# Mutating a nanobody against ribosomal protein bS20

The target was small ribosomal subunit protein bS20 from Legionella pneumophila: MANIKSAIKRARQNVKLRQHNASARSMYRTYIKNVLKAVESGDQEAARAAYTKAQPVIDKAANKGLIHKNKAARIKGRLVARLKAMAA

The starting binder was this nanobody: DVQLVESGGGLVQAGGSLGLSCAASGTIYSIGLMGWYRQAPGKQREMVATSNRKGKTKYADSAKGRFTISRDNAKNTVYLQMNSLKPEDTAVYYCNYFYLTSDDDVPDYWGQGTQVTVSS

Structure prediction before any mutation:
């Protein structure tokens, strides 16, 4: 009896968690896309500004476990390397 | 892994035209910037034209009105049609894919380049 009610509650919480994680994943992906758009424009200052906004969002996603820390570091490193290539 | 192969470069007289193509081997483009960059000897690499997956394009001021980027997502190929070429367009032209994968990675791939030489 109690185990069945706990399983139902746990299943409902899992659906809500999946919905929140999907929204959070979409959000941090949007910030990464904004860096890509700024790189597209060729405007280095716009790209730096977009990255400044994206960095804490990527870090927060890693802290919440939405993305592994190693992948988050690789994303940041590649975005920074692209910004440096624009200046060169 | 993705490999980019540029073709279409060569020698052309001023006022002439060239079409460049860049074929990408084996990748799924979820979100990405595809583009052409160029580098003349002793100069910095500069953007020429870009196209995102939805077809929005951007051009450097030096290319506007003369160059057209297009792409064929089914063939994983991006093209640069260059018209009214000038000697200052002489450079090695590089294809670039910089994109966000469906598993949240941001690979940045460059081709080996194709030489474009515009004589006066």
């Amino acid at each position: 009896m109690a185990n069945i009610k706990s399983a139902i509650k746990r299943a409902r919480q899992n659906v809500k968690l999946r919905q929140h994680n999907a929204s959070a994943r979409s959000m941090y992906r949007t910030y990464i896309k904004n860096v890509l758009k700024a790189v597209e424009s060729g405007d280095q200052e716009a790209a730096r500004a977009a990255y400044t906004k994206a960095q804490p969002v990527i870090d927060k996603a890693a802290n919440k476990g939405l993305i592994h820390k190693n992948k988050a570091a690789r994303i940041k490193g590649r975005l920074v390397a692209r910004l440096k290539a624009m200046a060169a | 892994d993705v490999q980019l192969v540029e073709s279409g470069g060569g020698l052309v007289q001023a006022g002439g035209s060239l079409g460049l193509s860049c074929a990408a081997s084996g990748t799924i483009y979820s979100i990405g910037l595809m583009g052409w960059y160029r580098q003349a000897p002793g100069k910095q690499r500069e953007m020429v034209a870009t196209s995102n997956r939805k077809g929005k394009t951007k051009y450097a001021d030096s290319a506007k009105g003369r160059f057209t980027i297009s792409r064929d997502n089914a063939k994983n190929t991006v093209y640069l049609q260059m018209n009214s070429l000038k000697p200052e367009d002489t450079a090695v032209y590089y294809c670039n894919y910089f994109y966000l994968t469906s598993d949240d990675d941001v690979p940045d791939y460059w081709g080996q380049g194709t030489q474009v030489t515009v004589s006066s």

The site was largely helical, with basic residues (R25, R29, K33, K71, R74, R78, R82) alongside hydrophobic ones (Y28, I32, L36, I75). The binder approached mainly through its CDR3 loop.

All structures and outcomes were computed, not measured. Numbering is sequential along each chain, not by an antibody scheme. Mutated residues are the binder's, and their contact partners are the target's.

## Round 1: Y99F+T101D

In CDR3, Y99 grazed L36 and the T101 backbone hydrogen-bonded to R29. Benchmarked against the start, the variant ranked far higher for predicted binding and became the running best.

Both contacts persisted, while binder D104 and D105 gained packing against R25 and K71. Added negative charge may have suited the basic site, but neither mutation was tested alone.

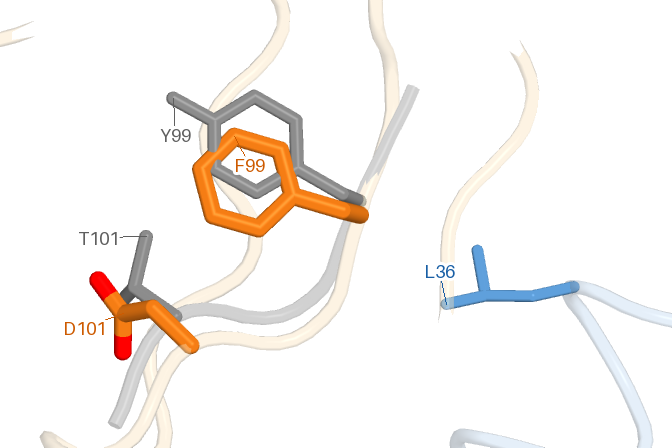
Y99F+T101D near L36, with old side chains gray, new ones orange and target residues blue. Dashes in these pictures mark polar contacts in a single prediction; a bond that most other predictions lack is treated as absent in the text.

## Round 2: D103E+D105Y

The D103 backbone hydrogen-bonded to K71, while D105 formed salt bridges with R74 and R78. Predicted binding worsened sharply.

No reliable pose emerged. Tyrosine cannot form those salt bridges, a plausible cost.

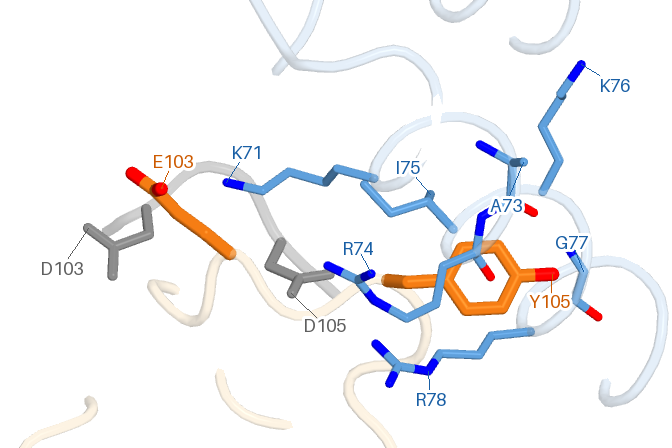
D103E+D105Y overlaid on the earlier pose, near K71, R74 and R78.

## Round 3: L100I+D104V

In CDR3, L100 rested against R29, I32 and K33. D104 formed salt bridges with R25 and R29 and a backbone hydrogen bond with Y28. Swapped into the running best, the pair severely impaired modelled binding.

The binder's placement was uncertain. Both replacements branch close to the backbone, which may have strained the loop.

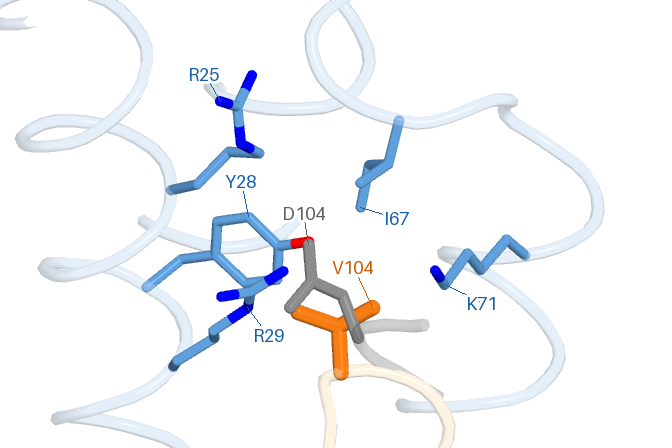
D104V beside R25, Y28 and R29.

## Round 4: K58Q+D104G

K58, in CDR2, lay against S41 and G42, and D104 paired with R25 and R29. The mutations rendered the binder about equally potent in prediction and were not kept.

Q58 hydrogen-bonded to the S41 backbone, and G104 only brushed the target. New packing, including binder F98 against R78, may have offset the lost salt bridges.

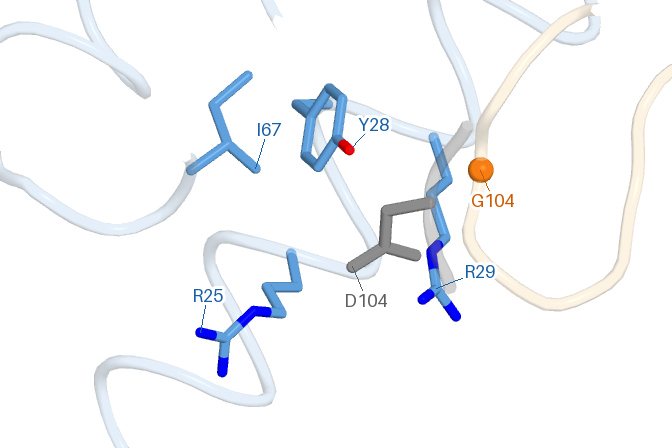
D104G beside R25, Y28 and R29.

## Round 5: L100F+D104N

L100 contacted R29, I32 and K33, and D104 bridged R25 and R29. Against the running best, the variant ranked far lower for predicted binding.

F100 additionally reached Y28 and L36, and N104 hydrogen-bonded to R29. However, the salt bridges disappeared, as did backbone hydrogen bonds from binder D101 and S102. The larger ring may have displaced the loop.

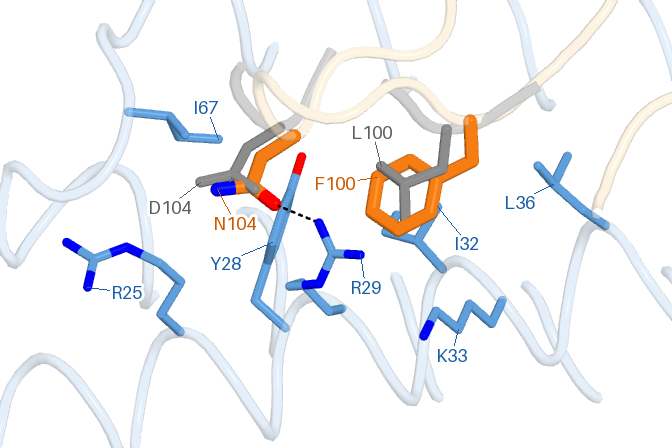
L100F+D104N among R25, Y28, R29, I32 and L36.

## Round 6: K58L+F98L

K58 touched S41 and G42, while F98 in CDR3 nestled against L36, L79 and R82. Predicted binding worsened.

The pose shifted. L58 met M86, L98 kept only L36, and binder L100 lost its packing despite new CDR2 bonds to E40. The aromatic ring had probably helped seat the loop.

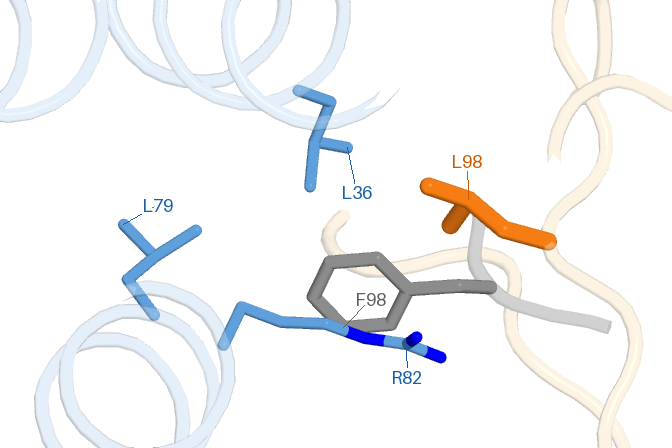
F98L beside L36, L79 and R82.

## Round 7: K54D+K58Q+S102D+D108A

In CDR2, K54 had no steady partner and K58 touched S41 and G42. In CDR3, the S102 backbone bonded to R25, and D108 formed a salt bridge with R82. Together, the changes greatly impaired modelled binding.

No dependable pose resulted. Losing the R82 salt bridge was one possible cause.

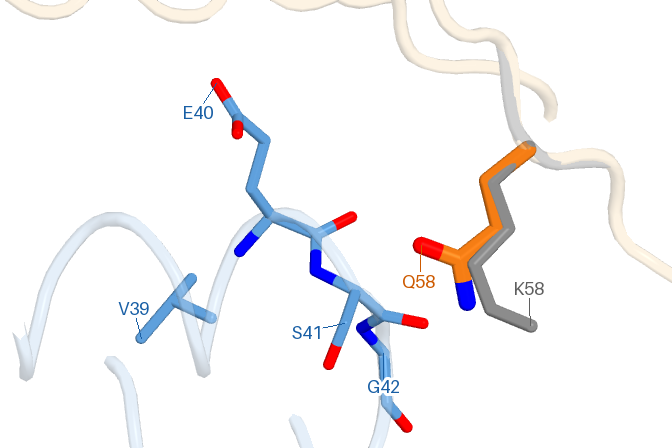
K58Q overlaid on the earlier pose, near S41 and G42.

## Round 8: F98W+F99L+S102M+D104K

F98 contacted L36, L79 and R82, F99 grazed L36, and S102 and D104 both engaged R25. The mutations rendered the binder far less potent in prediction.

Its position was unresolved. A lysine facing arginines would likely be repelled, though any of the changes could have contributed.

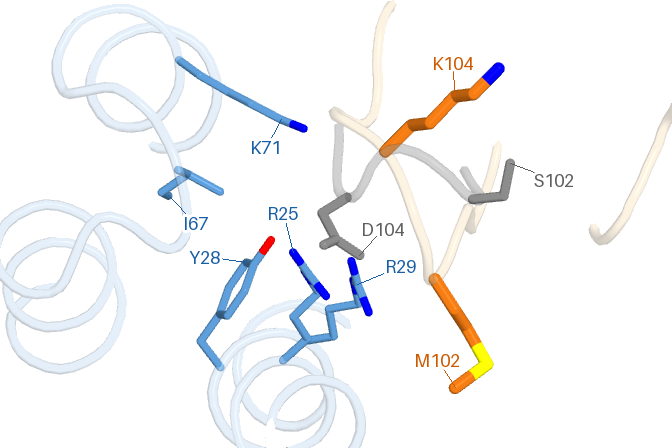
S102M+D104K near R25, Y28 and R29.

## Round 9: L100V+P107T

L100 sat against R29, I32 and K33, and P107 in CDR3 skimmed R78. Compared with the running best, the variant ranked far lower for predicted binding.

No trustworthy pose was found. Valine may have been too short to replace leucine's packing.

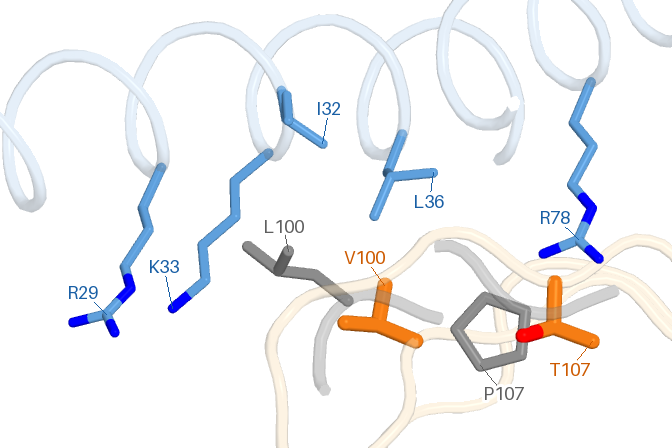
L100V+P107T with R29, I32, K33 and R78.

## Round 10: S102T+D104E

The S102 backbone bonded to R25, and D104 paired with R25 and R29. Predicted binding worsened greatly.

The complex could not be placed reliably. Both changes preserved chemistry while adding bulk, suggesting that this stretch had little spare room.

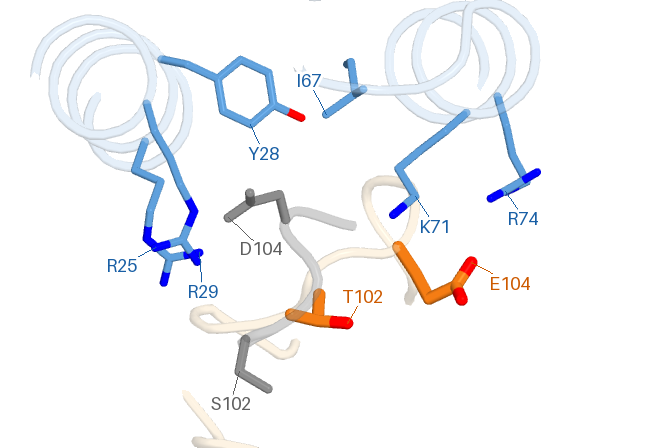
S102T+D104E overlaid on the earlier pose, near R25, Y28 and R29.

## Round 11: L100Y+D104Y

L100 and D104 both touched R29, with I32 and R25 among their respective partners. Introducing the tyrosines severely impaired modelled binding.

The pose was uncertain, perhaps because two large rings crowded the loop.

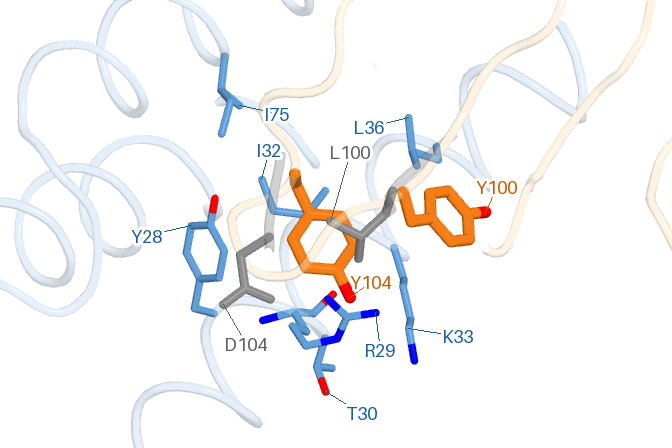
L100Y+D104Y overlaid on the earlier pose, near Y28, R29 and I32.

## Round 12: K58Y+D104E

K58 lay against S41 and G42, and D104 bridged R25 and R29. The pair rendered the binder far less potent in prediction.

Without a credible pose, contacts could not explain the result, although glutamate at 104 had now accompanied a large loss twice.

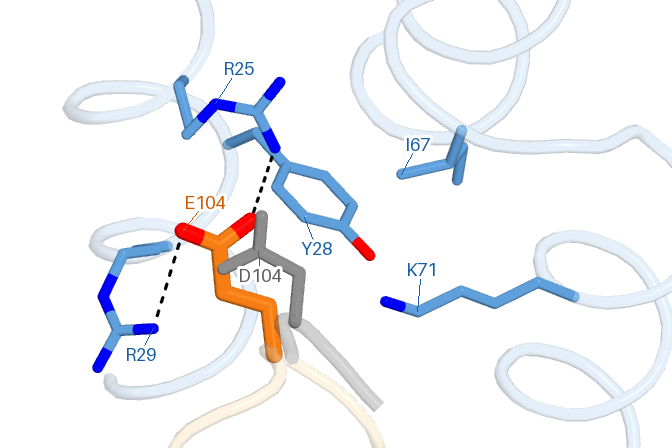
D104E beside R25, Y28 and R29.

## Round 13: K58H+D104E

The original partners were again S41 and G42 for K58, and R25, Y28 and R29 for D104. Benchmarked against the running best, the variant ranked far lower for predicted binding.

H58 kept only G42. E104 retained the R29 salt bridge but lost R25, as did binder S102. The longer acid apparently fitted less well.

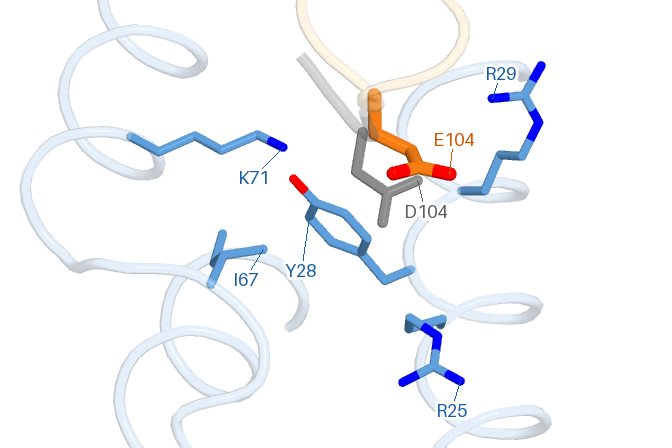
D104E with R25, Y28, R29 and K71.

## Round 14: L33M+F98I+D101N+D104E

Binder L33, in CDR1, touched V39 and E40. F98 contacted L36, L79 and R82, while D101 and D104 engaged R29. Predicted binding worsened sharply.

No firm pose emerged. Removing the ring at 98 and lengthening the acid at 104 both echoed earlier losses, but their effects could not be separated.

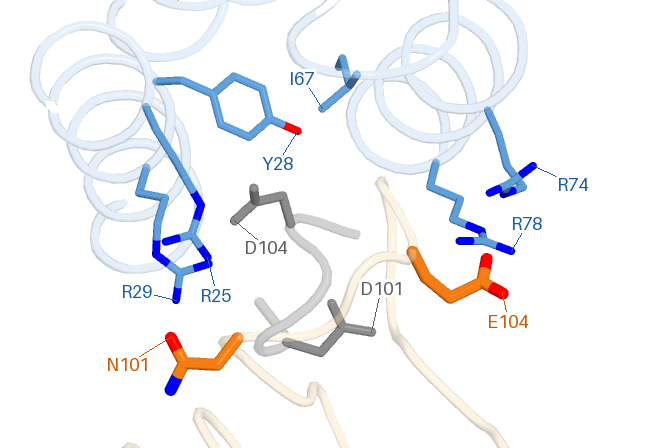
D101N+D104E overlaid on the earlier pose, near R25, Y28 and R29.

## Round 15: K54D+K58Q+S102D+D104G

K54 lacked a steady partner, K58 touched S41 and G42, S102 bonded to R25, and D104 bridged R25 and R29. Swapped in together, the changes boosted modelled binding, and all joined the running best.

Q58 hydrogen-bonded to the V39 backbone. D54 made no steady contact, and D102 and G104 touched only lightly, but binder D103 gained a backbone bond to Y28, and F98 and V106 met R78. Since K58Q+D104G alone had been neutral, adding K54D+S102D made the difference, perhaps through overall attraction to the basic target.

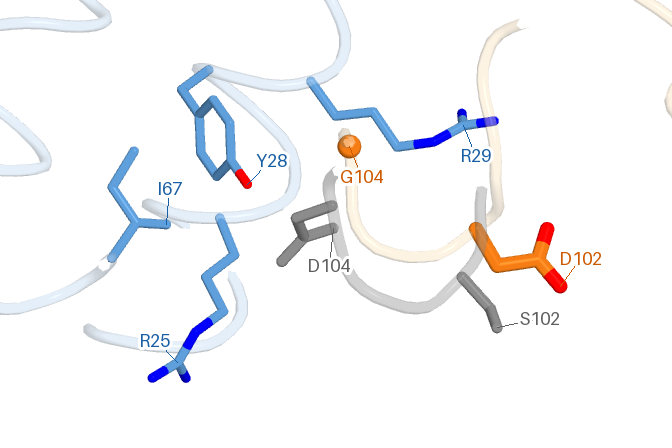
S102D+D104G near R25, Y28 and R29.

## Round 16: D101T+P107G

The D101 backbone bonded to R29, and P107 skimmed R78. The pair rendered the binder more potent in prediction and was kept.

Both contacts remained. Binder D102 gained a backbone bond to R29, D103 traded its Y28 bond for a K71 salt bridge, and F98 exchanged R78 for V39. Glycine may have let the loop settle. Restoring threonine also suggested that aspartate at 101 was dispensable.

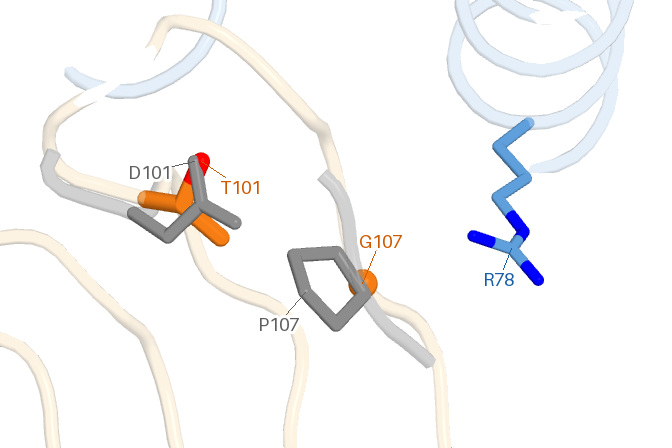
D101T+P107G with R78.

## The final design

The overall best carried K54D+K58Q+Y99F+S102D+D104G+P107G and ranked far above the start for predicted binding, with a confidently modelled interface.

Its sequence was: DVQLVESGGGLVQAGGSLGLSCAASGTIYSIGLMGWYRQAPGKQREMVATSNRDGKTQYADSAKGRFTISRDNAKNTVYLQMNSLKPEDTAVYYCNYFFLTDDGDVGDYWGQGTQVTVSS

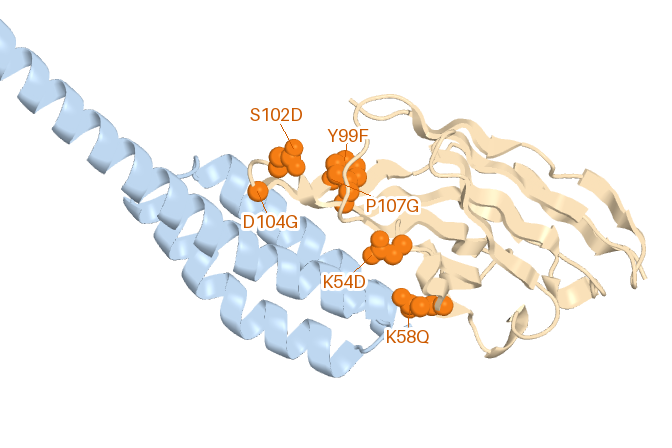
The final complex, with target pale blue, binder pale orange and side chains differing from the start as orange spheres.

## What the target wants

The predictions favored a hydrophobic CDR3 core: phenylalanine at 98 against L36, V39 and R82, leucine at 100 against R29, I32 and K33, and valine at 106 against I75, R78 and L79. Around it, aspartates at 103, 105 and 108 paired with K71, R74 and R82, while the backbone at 101 and 102 bonded to R29. In CDR2, glutamine at 58 bonded to the backbone of V39 and E40.

They also favored added negative charge at 54 and 102 together, and glycine or aspartate at 104. Other residues at 104, replacements of F98 or L100, and removal of the acids at 105 or 108 always accompanied predicted losses. These are the changes to avoid, with the caveat that none was tested alone.